# Nanobody substitutions against a Spartinivicinus DUF503 protein

The target is a DUF503 domain-containing protein from Spartinivicinus.

Target sequence: MVIQLLTLFFHLPGCRSLKEKRSRLGGLKDKFGRVTNVAITESDFHDLHQQAEWSVIIMAKDQSTVDRIIAQLELTIDQLDVLLIKITRERL

Starting nanobody, numbered sequentially along the chain: QVQLQESGGGLVQAGGSLRLSCAASERTLNIKAMGWFRQAPGREREFLAQIKLSNGKTYYAESVKDRTTISRDNAKNTVYLEMNNLNADDTGIYFCAARESLIVGKGGVEFYWGQGTQVTVSS

Predicted starting complex, target first:
């Protein structure tokens, strides 16, 4: 059993409202918020327009399954109107 | 391991333009974005521009977006920064940065930094 915590740090250049911020990042919650072995939420900078921190917990039987989910997450992030500027990974 | 080589810095007159280039030492499919930062003397490094390599989408700091362009040449693993209407506040060291894929490494995503190139704007 593998449990990993990812912390994702985003910059949103030109973002001028919290409504716009939610629109740029909403694809993460929409795509991963209903996946049984993934928990995902915004974890800091809630009131800032141009910064976001999101936390993701992935639980799977092995590291290769976790890595496949991370690859799907990255594919989603690459299509969003946001910049990923830092990530941390921690095995729990 | 990605190595980044900046070029195009130097002395520029106020009102002039700069064009910097940054070449990645190896063609690697793991680089997902490249960008530019700068650091003025006594200040923190500040974001200027970034381009996503997967789709070519560009992003700019608000303070410079009206006079700055980031672009790429996929064939050469090279990104460029063009900035117009320079003033003394634009003096500093300009750094290229690259972001690798999330699935590389255990400790997180690392930005790889070039050594920097000095730009000095004279009045």
């Amino acid at each position: 059993m593998v449990i990993q915590l990812l912390t994702l740090f985003f910059h949103l250049p030109g973002c001028r409202s919290l409504k716009e911020k939610r629109s740029r990042l909403g694809g993460l919650k929409d795509k991963f918020g209903r996946v049984t072995n993934v928990a995902i939420t915004e974890s800091d900078f809630h009131d800032l327009h141009q910064q976001a921190e999101w936390s993701v917990i992935i639980m799977a039987k092995d590291q290769s399954t976790v890595d496949r989910i991370i690859a799907q997450l990255e594919l989603t992030i690459d299509q969003l109107d946001v910049l990923l500027i830092k990530i941390t990974r921690e095995r729990l | 391991q990605v190595q980044l080589q900046e070029s195009g810095g130097g002395l520029v007159q106020a009102g002039g333009s700069l064009r910097l280039s940054c070449a990645a030492s190896e063609r690697t499919l793991n680089i997902k974005a490249m960008g530019w930062f700068r650091q003025a003397p006594g200040r923190e490094r500040e974001f200027l521009a970034q381009i996503k390599l997967s789709n070519g989408k560009t992003y700019y700091a608000e303070s410079v977006k009206d006079r700055t362009t980031i672009s790429r040449d996929n064939a050469k693993n090279t990104v460029y920064l063009e900035m117009n209407n320079l003033n003394a506040d634009d003096t500093g060291i300009y750094f290229c940065a690259a972001r690798e894929s999330l699935i590389v490494g255990k400790g997180g995503v690392e930005f790889y930094w070039g050594q920097g190139t000095q730009v000095t704007v004279s009045s």

All structures and outcomes here are computed predictions, and none comes from a binding measurement.

## F111Y

By the model, F111Y leaves the nanobody about as likely to bind as before. Phe111 in CDR3 rests against Ile85 on a target strand, and tyrosine does the same. The ring appears to supply the contact, with little to gain from a hydroxyl. The starting design remains the running best.

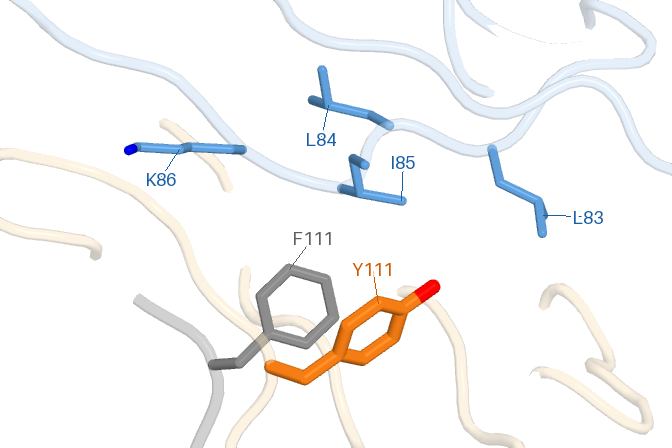
F111Y beside target residues Leu83 to Lys86, with the old side chain gray, the new one orange and the target's residues blue. Here and below, any dashes link polar atoms that lie close in one sampled model; a bond that most other predictions lack is treated as absent in the text.

## R99N

The R99N mutant is predicted to be far less likely to bind, and Arg99 stays. This CDR3 arginine forms salt bridges with Glu74 and Asp78 on a target helix while lying against the target's Leu84. With asparagine, the model finds no reliable binding arrangement. A short, neutral amide probably cannot replace either the reach or the charge.

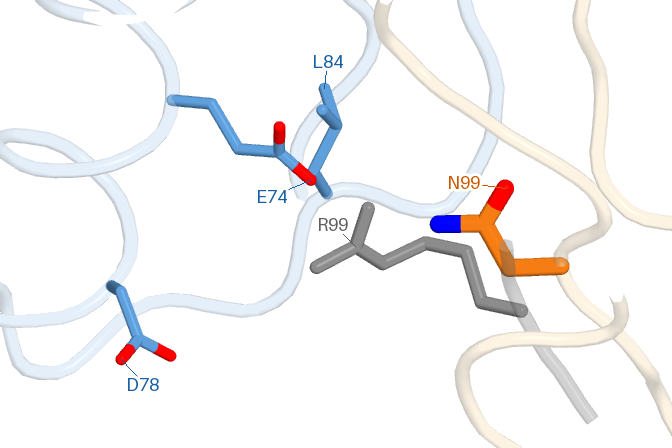
R99N with target Glu74, Asp78 and Leu84.

## R99M/V109L

Together, R99M and V109L make binding far less likely in the model, so neither is kept. Methionine is long and nonpolar, but cannot form the arginine's salt bridges to target Glu74 and Asp78. Val109, also in CDR3, only grazes the target's Ile87. The mutant cannot be placed with confidence. The missing charge is a plausible cause, although the two substitutions are not separated here.

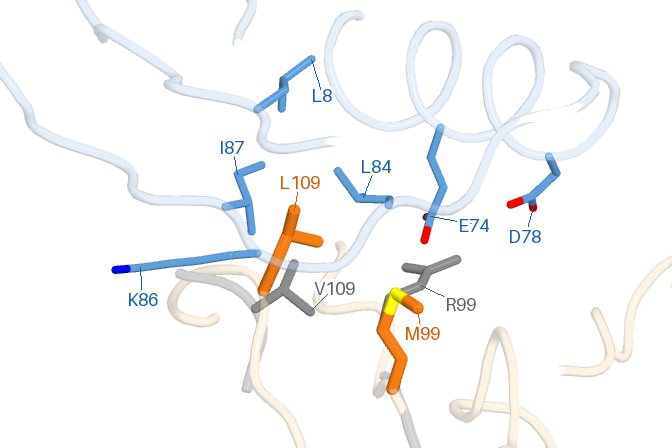
R99M/V109L laid onto the earlier design's pose, with target residues including Glu74, Asp78, Leu84 and Ile87.

## I103L

I103L yields a nanobody that the model rates more likely to bind, and it becomes the running best. Ile103 in CDR3 lies against Ile70 and Ala71 of the target helix. Leucine keeps these contacts and also reaches the target's Asp67. It branches farther from the backbone than isoleucine, which may fit this helical surface better.

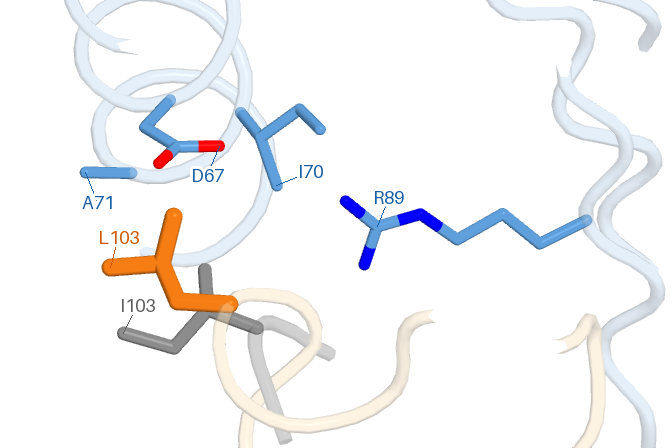
I103L with target Asp67, Ile70, Ala71 and Arg89.

## R99D

With R99D, predicted binding is far less likely than for the running best, and the substitution is dropped. Aspartate puts a negative charge where arginine pairs with the target's acidic Glu74 and Asp78, and no dependable complex emerges. Repulsion may contribute, but neutral asparagine also fares very badly, so losing the long, positive side chain is the simpler explanation.

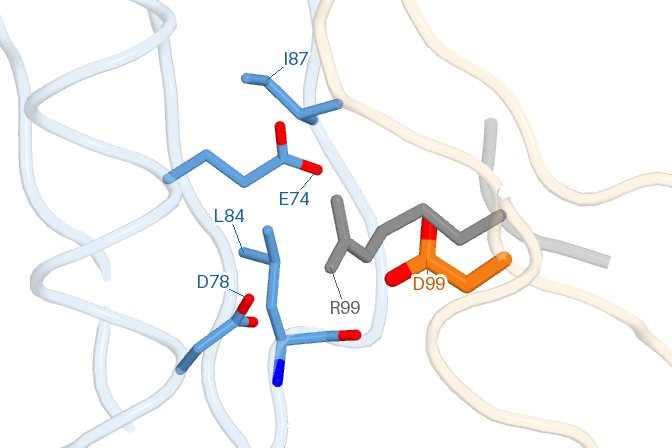
R99D with target Glu74, Asp78, Leu84 and Ile87.

## L103F

The model finds the L103F mutant less likely to bind, so Leu103 is retained. Where leucine sits against target Asp67, Ile70 and Ala71, phenylalanine merely brushes Asp67 and Glu74. The neighboring binder residue, Leu102, also loses its contact with target Ile70. Being hydrophobic seems insufficient here, as the rigid ring apparently fits the helix poorly.

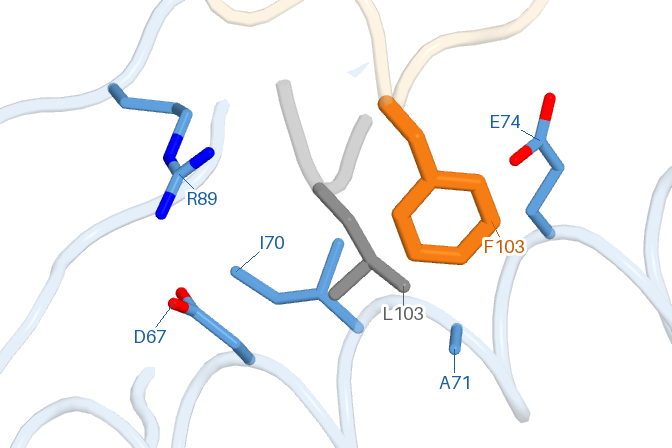
L103F with target Asp67, Ile70, Ala71, Glu74 and Arg89.

## L102P/K106N

L102P/K106N lowers the modelled likelihood of binding and is not carried forward. Leu102 in CDR3 spans the target's helix and strand, touching Ile70, Glu74, Leu84 and Ile87, while its backbone hydrogen-bonds to Glu74 and Arg89. Proline retains only the packing against Glu74 and Ile87. Nearby, Lys106 skims target Arg89, whereas asparagine makes no lasting contact.

Elsewhere, binder Glu62 gains a salt bridge to target Arg16, and binder Lys57 loses one to target Asp81. Proline is the likelier culprit, since it is compact and lacks a backbone NH, but the pair leaves this unproven.

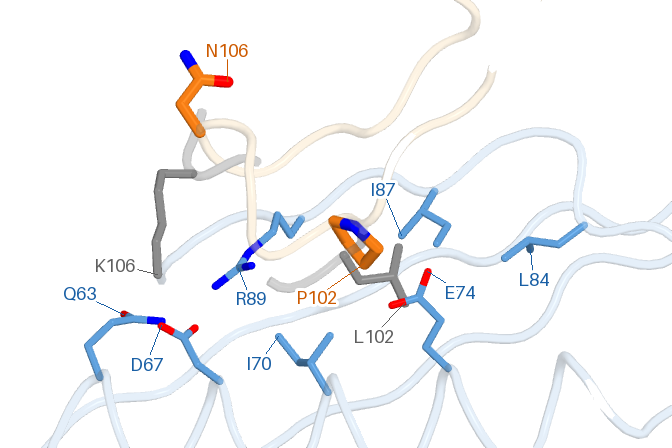
L102P/K106N with target residues including Ile70, Glu74, Leu84, Ile87 and Arg89.

## E100K

Binding is predicted to be less likely with E100K, and the running best is unchanged. Glutamate and lysine at this CDR3 position both make only marginal contact with target Glu74. A positive charge might seem suited to an acidic helix, yet no salt bridge forms. The contacts do not explain the decline.

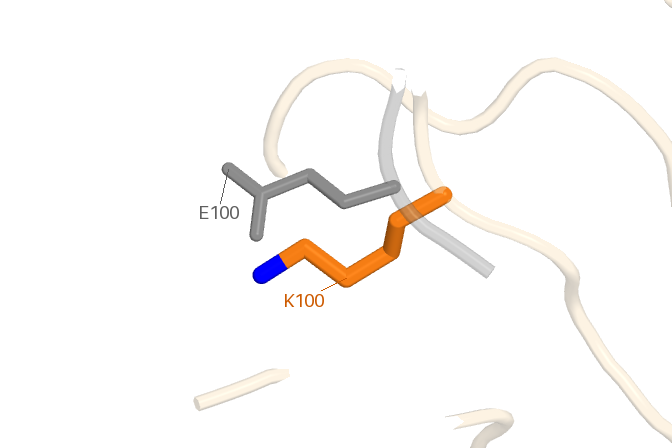
E100K, with no target residue close enough to be drawn.

## G108D

G108D makes no clear difference to how likely the nanobody is to bind in the model, and is not adopted. Gly108 in CDR3 lightly touches the target strand at Ile87, Thr88 and Arg89. Aspartate settles against Thr88, which suggests that there is room for a side chain, though this one brings no evident benefit.

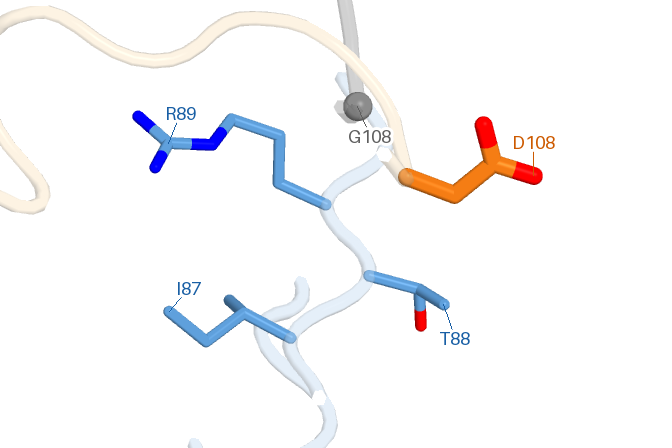
G108D with target Ile87, Thr88 and Arg89.

## G108T

The G108T mutant is more likely to bind, by the model, and takes over as the running best. In place of glycine's faint contacts, threonine lies against both Lys86 and Thr88 of the target. Its branched side chain favors an extended backbone, which may help CDR3 run alongside this strand.

More distant contacts shift too. Binder Phe37, Phe47 and Ser54 gain contacts with target Leu83, Pro13 and Asp78, respectively, while binder Lys52, Lys57 and Tyr59 lose contacts with target Val82, Asp81 and Pro13. The benefit may therefore not be purely local.

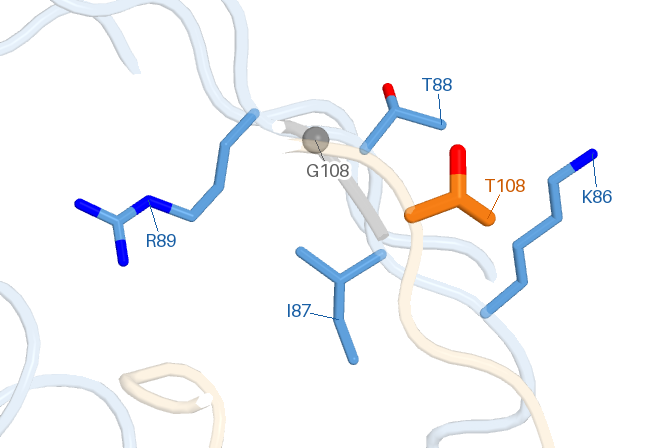
G108T with target Lys86, Ile87, Thr88 and Arg89.

## G105N

G105N leaves the nanobody less likely to bind in the prediction, so it is set aside. Like the CDR3 glycine it replaces, asparagine only grazes target Arg89. Binder Lys106 gains a salt bridge to target Asp67 and contact with Arg89. However, binder Phe37 loses target Leu83, and binder Ser54 and Tyr59 lose hydrogen bonds to target Asp78 and the Gln79 backbone. The polar side chain seems to shift the fit without adding a useful contact of its own.

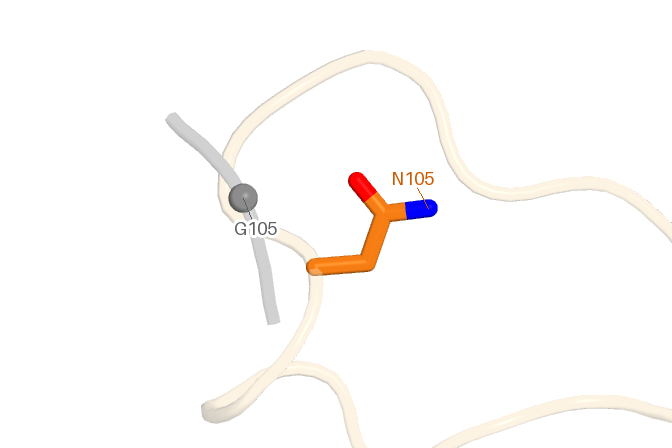
G105N, with no target residue near enough to show.

## L102I

L102I raises the predicted likelihood of binding and joins I103L and G108T in the running best. Isoleucine preserves leucine's contacts with target Ile70, Glu74, Leu84 and Ile87, along with the backbone hydrogen bond to Glu74. It now rests against target Arg89 instead of hydrogen-bonding to it. The same nonpolar volume, differently branched, may sit better between helix and strand.

Elsewhere, binder Phe47 picks up target His11, and binder Lys52 and Tyr59 gain hydrogen bonds to the target's Val82 backbone and Asp81. Binder Phe37 loses target Leu83, and Tyr59 loses target Gln79 and Leu80.

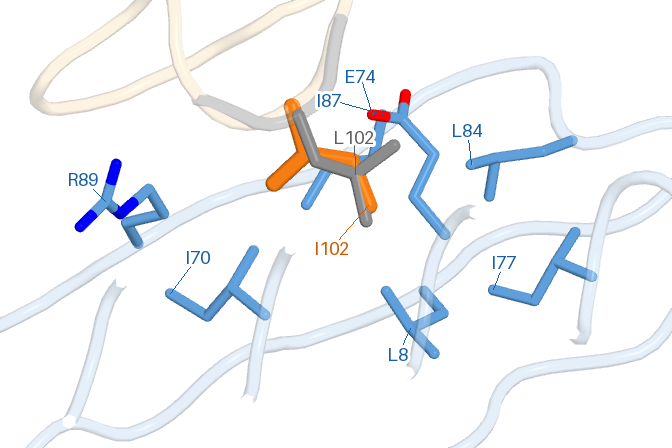
L102I with target residues including Ile70, Glu74, Leu84, Ile87 and Arg89.

## K57R

By the model, K57R makes the nanobody far less likely to bind, and Lys57 is kept. This CDR2 lysine forms a salt bridge with Asp81 in a target loop, whereas arginine lies against target Gln79 instead. Binder Tyr59 trades its hydrogen bond to Asp81 for bonds to target Arg24 and the Pro13 backbone. Binder Asn55 and Phe47 lose their contacts with target Asp78 and His11. The charge is conserved, so the larger guanidinium group probably unsettles the local geometry.

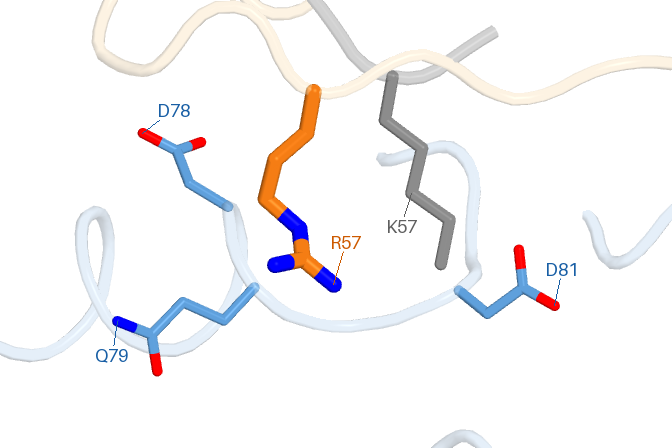
K57R with target Asp78, Gln79 and Asp81.

## I102N/L103Y

The I102N/L103Y mutant comes out far less likely to bind in the model and is discarded. Ile102 normally contacts the target's nonpolar Ile70, Leu84 and Ile87, and Leu103 covers its Asp67, Ile70 and Ala71. After the change, the predicted complex is too uncertain to assign contacts. An amide in a greasy site and a ring against the helix could each be responsible.

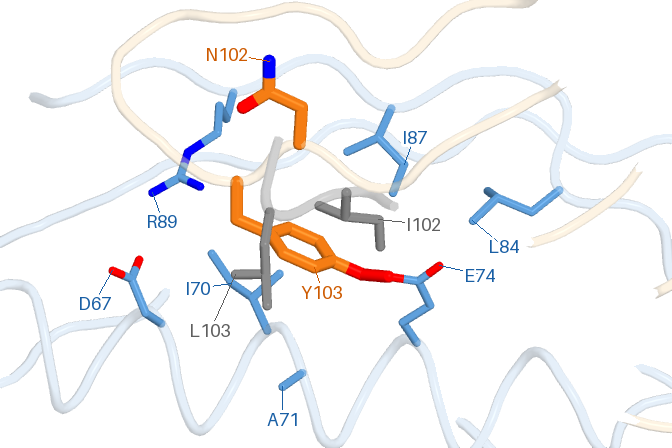
I102N/L103Y with target residues including Asp67, Ile70, Ala71, Leu84 and Ile87.

## I102H/L103Y

For I102H/L103Y, binding is computed to be far less likely, and the running best stands. Again, the aliphatic contacts around target Ile70 give way to a complex the model cannot resolve. Histidine is polar and flat, plausibly a poor substitute for isoleucine. Both double mutants share Tyr103, however, and phenylalanine is already unfavorable there, so the loss cannot be pinned on position 102.

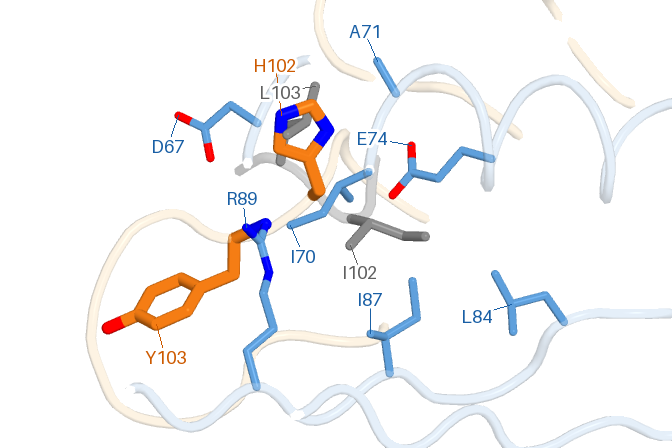
I102H/L103Y with target residues including Ile70, Ala71, Glu74, Leu84 and Ile87.

## V109F

V109F produces a mutant that is predicted to be less likely to bind, and the running best keeps Val109. Both side chains touch target Ile87, and the backbone hydrogen bond to that residue's main chain persists. Binder Leu103 and Thr108 gain hydrogen bonds to target Arg89 and Thr88. Meanwhile, binder Lys52, Arg99 and Thr108 lose contacts with target Ile77, Ile85 and Lys86, respectively. These mixed changes offer no clear explanation.

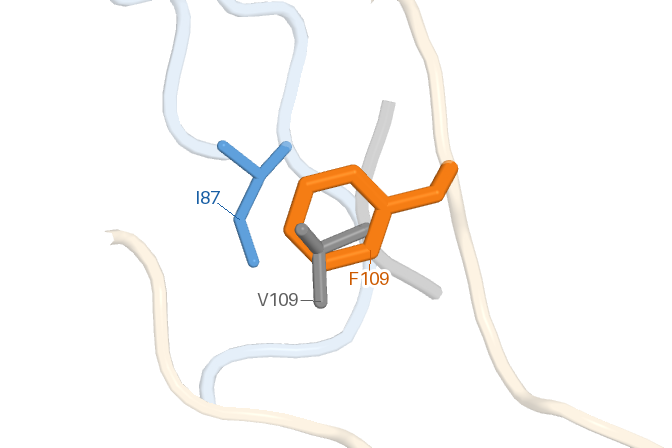
V109F with target Ile87.

## G105V/V109F

With G105V/V109F, the model rates the nanobody more likely to bind, and both substitutions enter the running best. Gly105 offers a backbone hydrogen bond to target Arg89, whereas valine sets a nonpolar side chain against target Ile87. Phe109 keeps the main-chain hydrogen bond to Ile87 but no longer packs against it.

Binder Arg99 gains a salt bridge to target Asp78 while losing contact with Ile85 and Ile87. Binder Ile102 reaches target Leu6, the Leu103 backbone bonds to target Arg89, and binder Thr108 loses its packing against target Thr88. Since V109F alone is unfavorable, Val105 makes the difference in this background, perhaps by covering Ile87. Whether it needs Phe109 is untested.

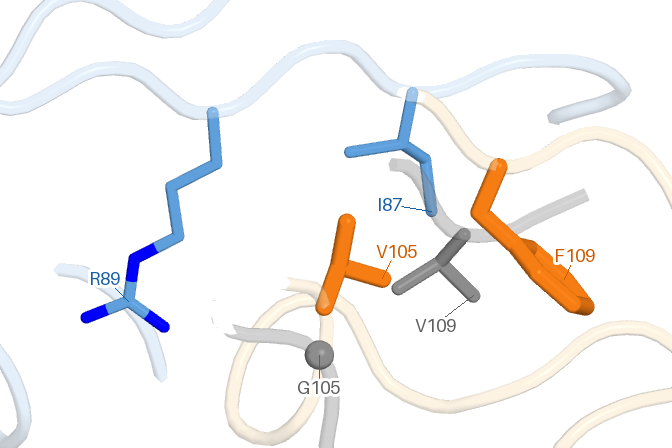
G105V/V109F with target Ile87 and Arg89.

## The resulting design

The best design overall carries L102I/I103L/G105V/G108T/V109F, all in CDR3. By the model, it is far more likely to bind than the starting nanobody, and its interface is predicted with confidence.

Final sequence: QVQLQESGGGLVQAGGSLRLSCAASERTLNIKAMGWFRQAPGREREFLAQIKLSNGKTYYAESVKDRTTISRDNAKNTVYLEMNNLNADDTGIYFCAARESILVVKGTFEFYWGQGTQVTVSS

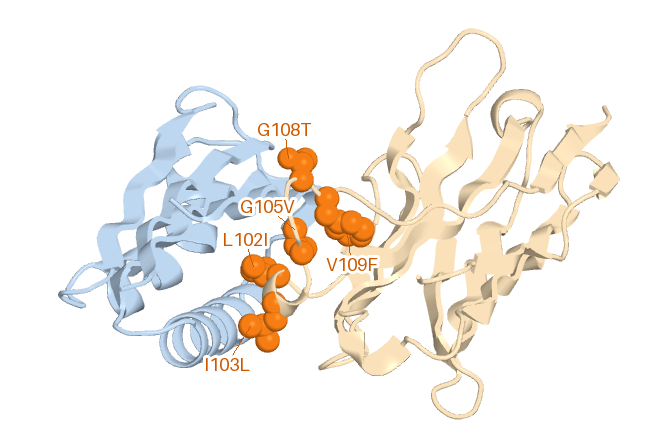
The final complex, with the target pale blue, the binder pale orange and the side chains that differ from the start as orange spheres.

## What the predictions favor for this target

The predictions favor a binder that meets the target's acidic residues with well-placed positive charges. Binder Arg99 bridges target Glu74 and Asp78, and every mutant lacking it fares far worse. Target Asp81 is better served by lysine than arginine at binder position 57. In the final model, binder Lys52 also hydrogen-bonds to the target backbone at Ile77, Asp78, Leu80 and Val82, while binder Phe47 and Tyr59 cover target Leu83, although these positions are untested.

The nonpolar surface around target Ile70, Ala71, Leu84 and Ile87 favors branched aliphatic side chains: isoleucine at binder position 102, leucine at 103 and, at least alongside Phe109, valine at 105. Along the target strand, the model prefers threonine at binder position 108, with the backbones of binder Gly107 and Phe109 pairing with target Arg89 and Ile87. At binder position 111, phenylalanine and tyrosine serve about equally against target Ile85.

On the binder, the predictions argue against replacing Arg99 or Lys57, and against lysine at 100, an aromatic ring at 103, asparagine at 105 or Phe109 without Val105. Proline and polar residues at 102 also look risky, though they appear only in double mutants.